# A nanobody against Type III restriction endonuclease subunit R

The target is Type III restriction endonuclease subunit R from Campylobacterota, possibly a single domain of it.

Target sequence: MEKHQNISWWHKQNDSGKDNFAVEYFDTQEKKERLFYPDFIIKTVDNKIYLVDTKKDATAKSTETKDKAEALQKWIKENQDKYELEIIGGIVISKYPNWLIHFSDVYIYENSDDWNIFLN

Starting nanobody, numbered sequentially along the chain: QVQLVESGGGSVQAGGSLRLSCAASGSTSSIKTFGWFRQAPGKEREGVAALITGLGLTYYANSVKGRFTVSLDNAKNTVYLQMNSLKPEDTALYYCAAMNAHNLDAPNEELYDYWGQGTQVTVSA

The predicted pose of the binder on its target:
């Protein structure tokens, strides 16, 4: 991650264990509940919290990523009013020269309007 | 090894205020999140407020938002719960808890490693 003046703090998460923040999602292909651990927790200088998971384009198209993305948005919608800083979460992909984030309630990879420039 | 000791509980009339304190001792530099929980008679314990210290992120249950404020005094390793506009429904045993992680699932008591013994708050109508 390049130095960025808008980032005041960040943390890379592991993919297991109670020390790492996870969101439950229903894996629609395997028909069972699983845990999703966003790759990063990022605090910006304007006091927003970003929960982001980076994906390659091929993986970003998968049903599993759709299940994870939508569960993250559901968690934020249900919990945001209980936290005093704005929480934004989403799937992040690289489209040179930019990083793009998807944070819409419904995850449709091909809908270009749902991808936004991310803080890089 | 962390020890947590709550104080400041008591009885108050509805509309009144109390401030709870939770003094932390031991290996306190490892603490990343403080939480306040409460258990009313016949009910399950619930998360009330929390502070994720590195993020400056505070959590409040909807039932207390706007009335309760959590804060930390780093010099004293003491977390506070300021409770204003108290209601009879706030009557409960209040627990301080702490965990060594920046975990946004702040009301999940299973994530908390250290617990105090609790302090009673009683709010009469």
């Amino acid at each position: 991650m390049e130095k960025h003046q808008n980032i005041s703090w960040w943390h890379k998460q592991n993919d297991s264990g109670k020390d790492n923040f996870a969101v439950e999602y229903f894996d629609t292909q395997e028909k069972k509940e699983r845990l999703f651990y966003p790759d990063f927790i990022i605090k910006t200088v304007d006091n927003k919290i970003y929960l982001v998971d980076t994906k390659k384009d091929a993986t970003a198209k998968s049903t599993e990523t759709k299940d994870k993305a939508e569960a993250l948005q559901k968690w934020i919608k249900e919990n945001q009013d209980k936290y005093e800083l704005e929480i934004i979460g989403g799937i992040v992909i690289s489209k040179y020269p930019n990083w793009l984030i998807h944070f819409s309630d419904v995850y449709i990879y091909e809908n270009s309007d749902d991808w936004n420039i991310f803080l890089n | 090894q962390v020890q947590l000791v709550e104080s400041g509980g008591g009885s108050v009339q509805a509309g009144g205020s109390l401030r709870l304190s939770c003094a932390a001792s031991g290996s306190t530099s490892s603490i990343k999140t403080f939480g306040w929980f409460r258990q009313a008679p016949g009910k399950e314990r619930e998360g009330v407020a929390a502070l994720i210290t590195g993020l400056g992120l505070t959590y409040y249950a909807n039932s207390v938002k706007g009335r309760f404020t959590v804060s930390l005094d780093n010099a004293k390793n003491t977390v506070y719960l300021q409770m204003n506009s108290l209601k009879p429904e706030d009557t409960a045993l209040y627990y301080c808890a702490a965990m060594n992680a920046h975990n946004l699932d702040a009301p999940n008591e299973e994530l908390y490693d250290y617990w105090g013994q609790g302090t009673q708050v009683t709010v009469s109508a």

All structures and binding effects here are computed predictions, and none has been measured.

## CDR2 and CDR3 around target Y83

The Y59D+A106T+P107Y variant is predicted to be far less able to bind than the starting design, which is the first incumbent. Binder Y59 in CDR2 rests against target K82 and Y83, while A106 and P107 in CDR3 only graze Y83. The variant has no reliable pose. Losing the aromatic ring at 59 could matter, but so could crowding in CDR3.

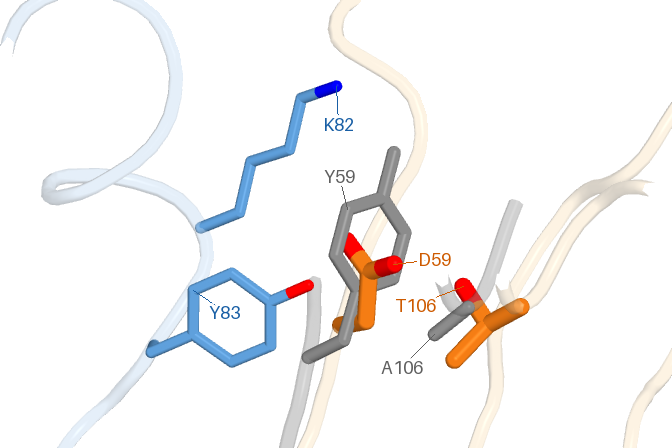
Y59D and A106T near target K82 and Y83, with old side chains gray, new ones orange and target residues blue. In every panel, a dashed line is a polar contact in that particular model; the text follows the consensus of the predictions, so the two can differ.

L104W computes as strongly negative for binding. Binder L104 sits among target F21, I41, L51 and W75, and its backbone hydrogen-bonds to Y83. With tryptophan, the complex cannot be placed with confidence. The indole is probably too large for this hydrophobic pocket.

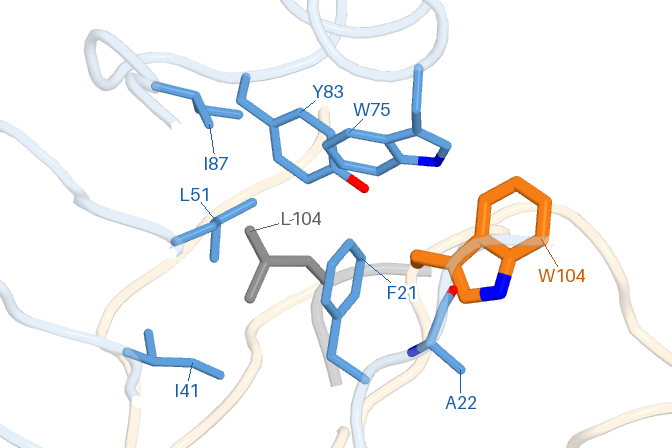
L104W among target F21, I41, L51, W75 and Y83.

Probably, P107D leaves the binder holding the target much less tightly. The aspartate trades a glancing contact with target Y83 for a salt bridge to K82. Binder H102 also reaches target H11, and binder D105 hydrogen-bonds to W75. However, binder N103 loses its hydrogen bonds to the backbone of target K18 and N20, and L104 loses target I41. Here, removing proline appears to shift the loop at a cost the new contacts do not repay.

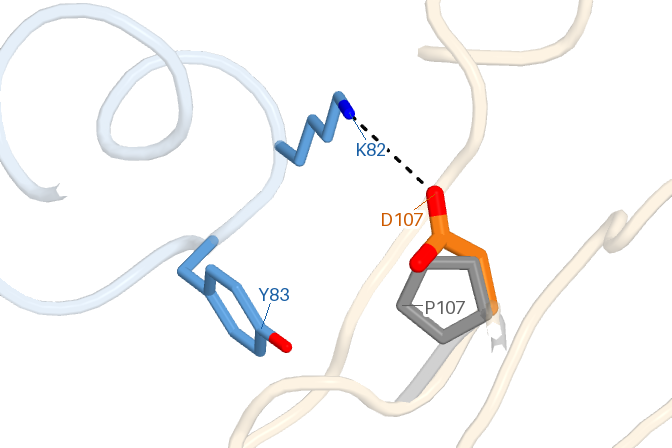
P107D beside target K82 and Y83.

Predicted affinity following Y59F turns out far lower. Phenylalanine lies against target K82 and Y83 just as tyrosine does, so the contacts do not explain the drop. The hydroxyl, the only group removed, may have a role they do not capture.

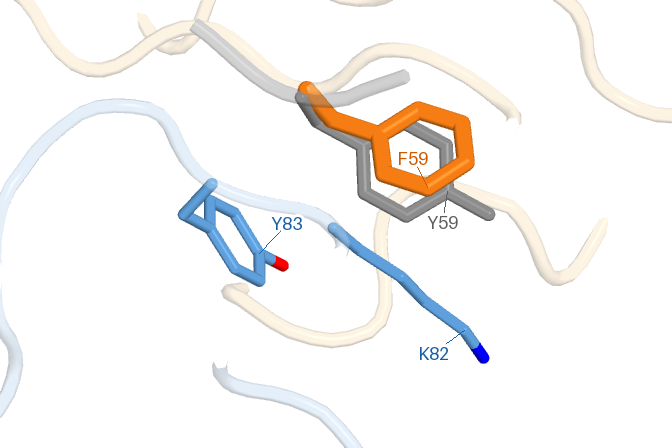
Y59F beside target K82 and Y83.

## The target's K18 loop and W9 face

Modelled binding after L111P is greatly reduced. Binder L111 in CDR3 leans on target K18, and the proline variant has no dependable pose. Proline shortens the side chain and restricts the backbone, and either could disturb that contact.

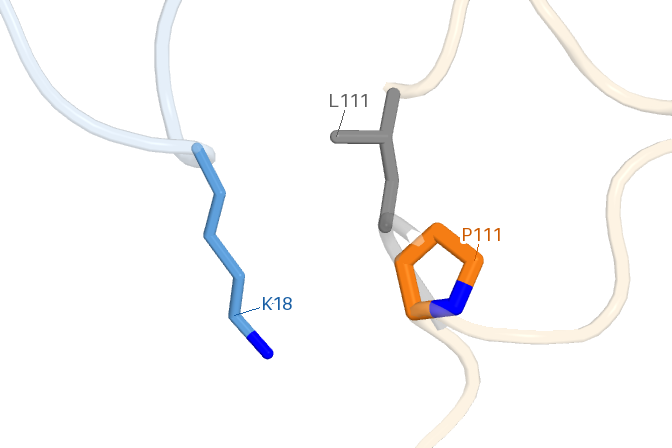
L111P next to target K18.

The G56S+Y59F+N103Y variant is expected to bind far more weakly, and its placement is uncertain. In the incumbent, G56 skims target K43 and L85, while N103 touches F21 and hydrogen-bonds to the backbone of K18 and N20. Tyrosine is unlikely to reproduce those bonds, but Y59F is costly alone, so the other substitutions cannot be judged.

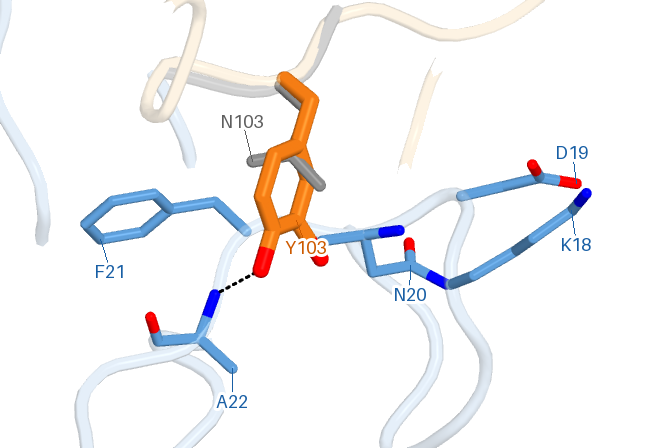
N103Y beside target K18, N20 and F21.

L55Q comes out of the computation as strongly unfavorable. Binder L55 in CDR2 covers target W9, I41 and I49, with a backbone hydrogen bond to K43. No trustworthy pose remains with glutamine, whose polar amide probably suits this nonpolar surface poorly.

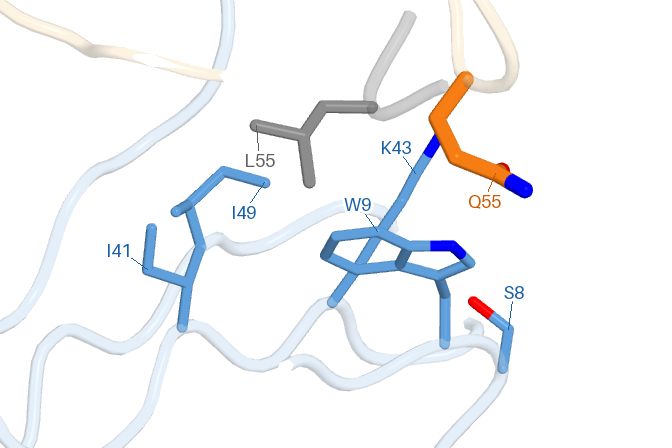
L55Q overlaid on the incumbent's pose, near target W9, I41, K43 and I49.

G54E likely makes the binder hold the target more tightly, and this design becomes the incumbent. Binder G54 has no consistent target contact, whereas glutamate lies against target W9 and hydrogen-bonds to it. Its carboxylate can accept a bond from the indole NH while its methylenes meet the ring, which plausibly explains the gain.

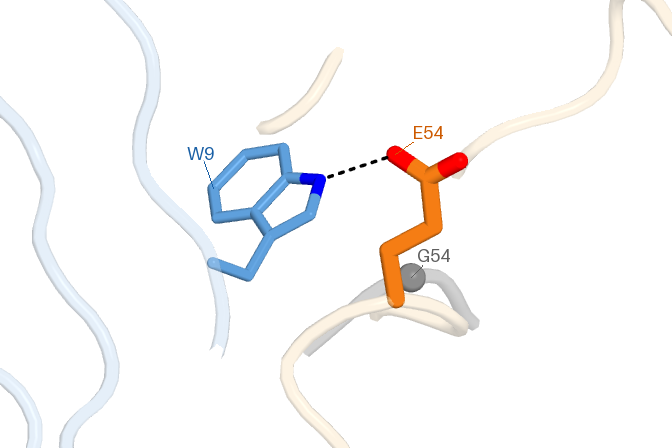
G54E beside target W9.

## The target's E84 segment and the F21 region

Computed affinity following L57I+T58S+L111G is far lower, with no settled pose. Binder L57 contacts target Y83 and L85. T58 pairs backbone to backbone with target E84 and makes a further hydrogen bond to it. L111 now both touches target K18 and bonds to it through the backbone. The substitutions reshape or trim all these side chains, and their effects cannot be separated.

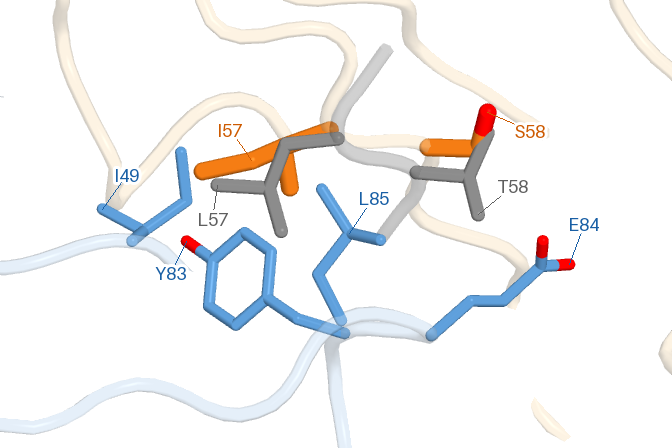
L57I and T58S near target Y83, E84 and L85.

Binding after D105R is, tentatively, much reduced in the model. Binder D105 only brushes target F21 and Y83 in the incumbent, yet arginine leaves the pose unresolved. Such light contacts do not account for the loss.

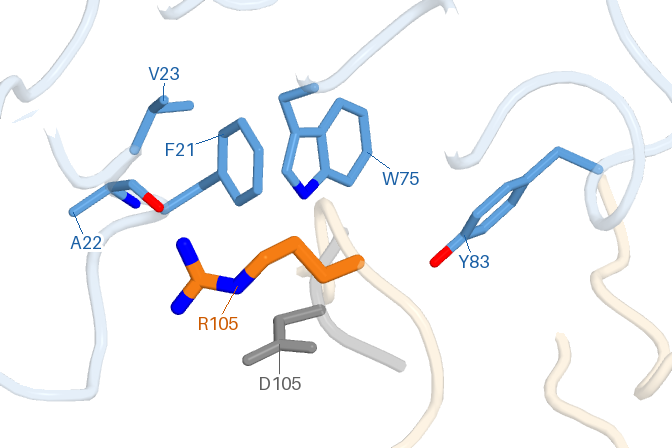
D105R overlaid on the incumbent's pose, near target F21, A22 and Y83.

The L55I+D105R+P107D variant is predicted to bind about as well as the incumbent, which stays. Binder I55 keeps target W9 and the backbone bond to K43, and trades I41 and I49 for contact with K43. R105 rests on target F21 and hydrogen-bonds to the backbone of A22, while D107 has no lasting contact. Binder H102 gains target H11, and A106 loses a backbone bond to Y83. D105R and P107D each fare very poorly as single substitutions, so their effects seem to depend on the surrounding sequence.

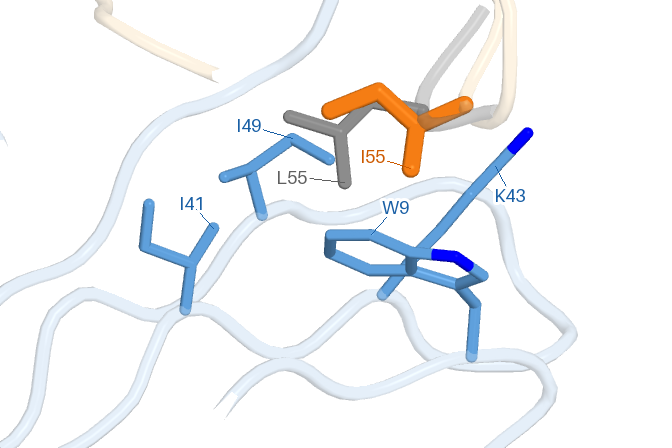
L55I near target W9, I41, K43 and I49.

G56L+L57V+T58R computes as negative for binding. Binder L56 only grazes target K43, and V57 adds I49 to the contacts with Y83 and L85. R58 keeps the backbone pairing with target E84, but simple contact replaces threonine's other hydrogen bond. Nearby, binder E54 no longer lies against target W9, and L55 gains K43 but loses I41 and I49. CDR2 may sit less snugly, though no single substitution can be blamed.

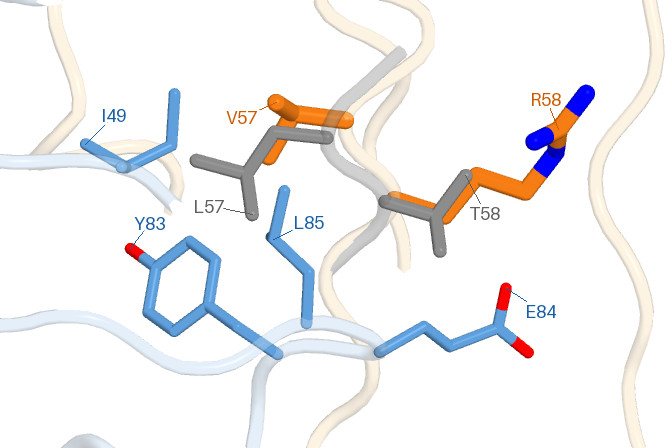
L57V and T58R near target I49, Y83, E84 and L85.

## CDR3 and its CDR2 neighbors

Probably, E54R+L104Y+L111D leaves the binder gripping the target far less tightly. No credible pose emerges. The design removes the glutamate that bonds to target W9, puts a larger, more polar residue in the pocket by F21, and replaces the leucine against K18 with a charge. Any of these could contribute.

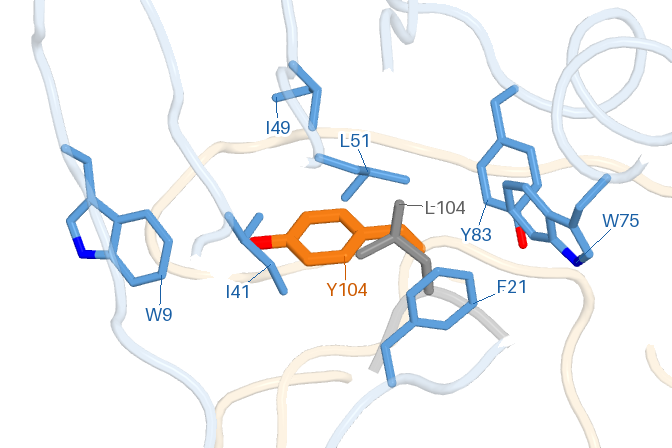
L104Y overlaid on the incumbent's pose, among target F21, I41, L51 and W75.

Expected affinity following L104S is far lower, again without a reliable pose. Serine is too small and polar to replace leucine's contacts with target F21, I41, L51 and W75. Together with the tryptophan result, this suggests a pocket that selects for a medium-sized hydrophobic side chain.

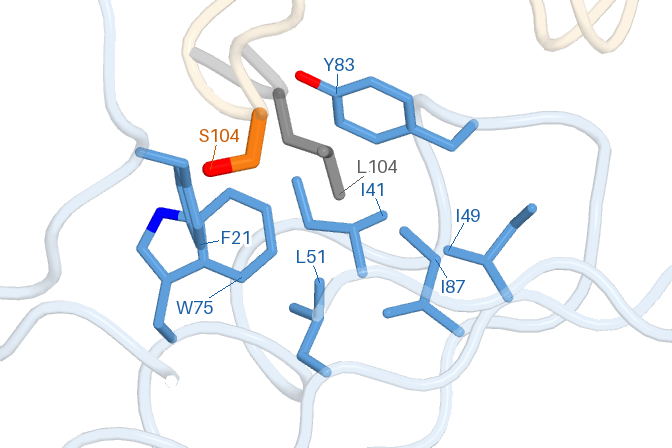
L104S overlaid on the incumbent's pose, among target F21, I41, L51 and W75.

Predicted binding after L57I+Y59F+E110P is sharply reduced, and the binder's position is uncertain. In the incumbent, L57 and Y59 together cover target K82, Y83 and L85, while E110 is only marginally in contact with K18. Y59F may suffice to explain the result, although altered branching at 57 or a stiffer CDR3 could add to it.

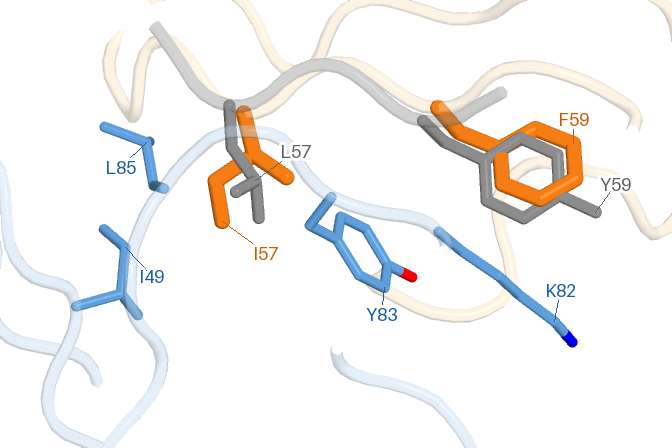
L57I and Y59F near target K82, Y83 and L85.

The N103I variant is expected to be far less able to bind. The amide of binder N103 suits the backbone of target K18 and N20, and the residue also touches F21. Isoleucine gives no dependable pose. It could in principle meet F21, but its side chain cannot hydrogen-bond, which is the likely problem.

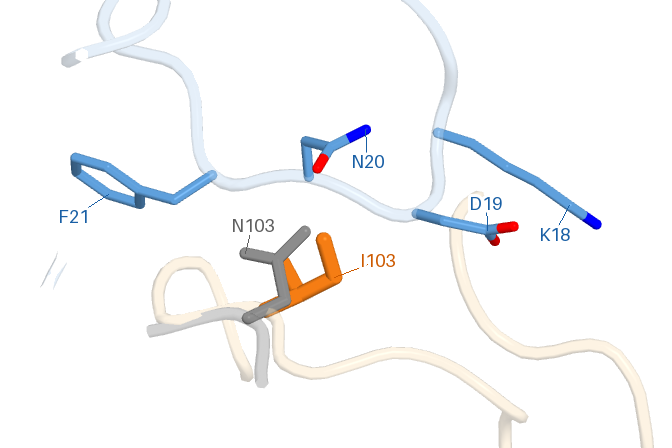
N103I beside target K18, N20 and F21.

L55I+N100F+H102I computes as positive for binding and becomes the incumbent. Binder I55 again contacts target W9 and K43 and keeps its backbone bond, giving up I41 and I49. I102 rests on target W9 as histidine did, and position 100 has no regular target contact before or after. Binder E54 stops lying against W9, and A106 loses its backbone bond to target Y83. The contacts do not explain the gain. A more hydrophobic partner for W9 or a better-supported CDR3 is possible, but no design isolates either.

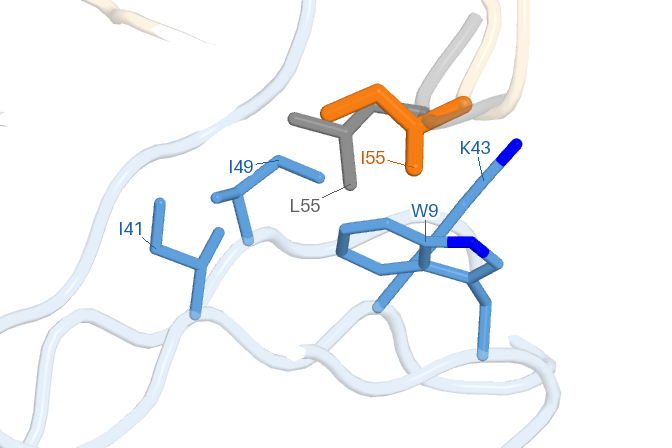
L55I near target W9, I41, K43 and I49.

## What the target wants from a binder

The best design carries G54E+L55I+N100F+H102I. It has a confidently modelled interface and is predicted to bind far better than the start.

Final sequence: QVQLVESGGGSVQAGGSLRLSCAASGSTSSIKTFGWFRQAPGKEREGVAALITEIGLTYYANSVKGRFTVSLDNAKNTVYLQMNSLKPEDTALYYCAAMFAINLDAPNEELYDYWGQGTQVTVSA

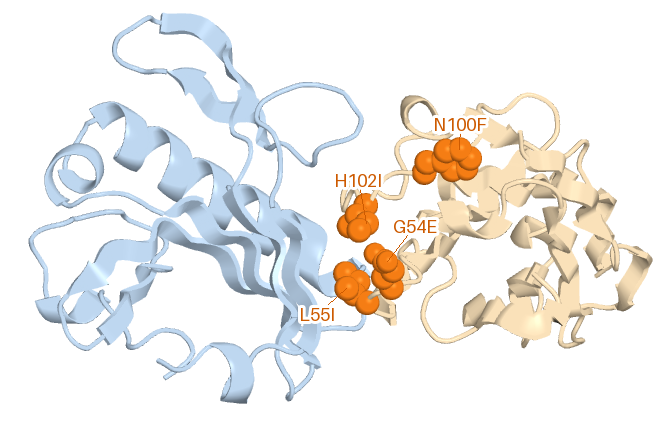
The final complex, with the target pale blue, the binder pale orange and side chains that differ from the start as orange spheres.

In CDR3, the predictions favor leucine at 104 for the target pocket of F21, I41, L51 and W75, and asparagine at 103 for the backbone around K18. Binder L111 and the salt bridge from D113 also hold target K18.

Around target W9, they favor an aliphatic side chain at binder 55 and accommodate isoleucine at 102. Glutamate at 54 is the only substitution that improves predicted binding alone, although it is not among the main contacts of the final model.

Along target K82 to L85, they favor keeping binder L57, T58 and Y59, including the tyrosine hydroxyl. The backbones of T58 and framework Y60 pair with target E84 and K82.

They disfavor much larger or small polar residues at 104, a nonpolar side chain at 103, glutamine at 55 and proline at 111. D105R and P107D are tolerated only in the design that combines them with L55I and G54E, so a lightly contacting position is not necessarily free to change.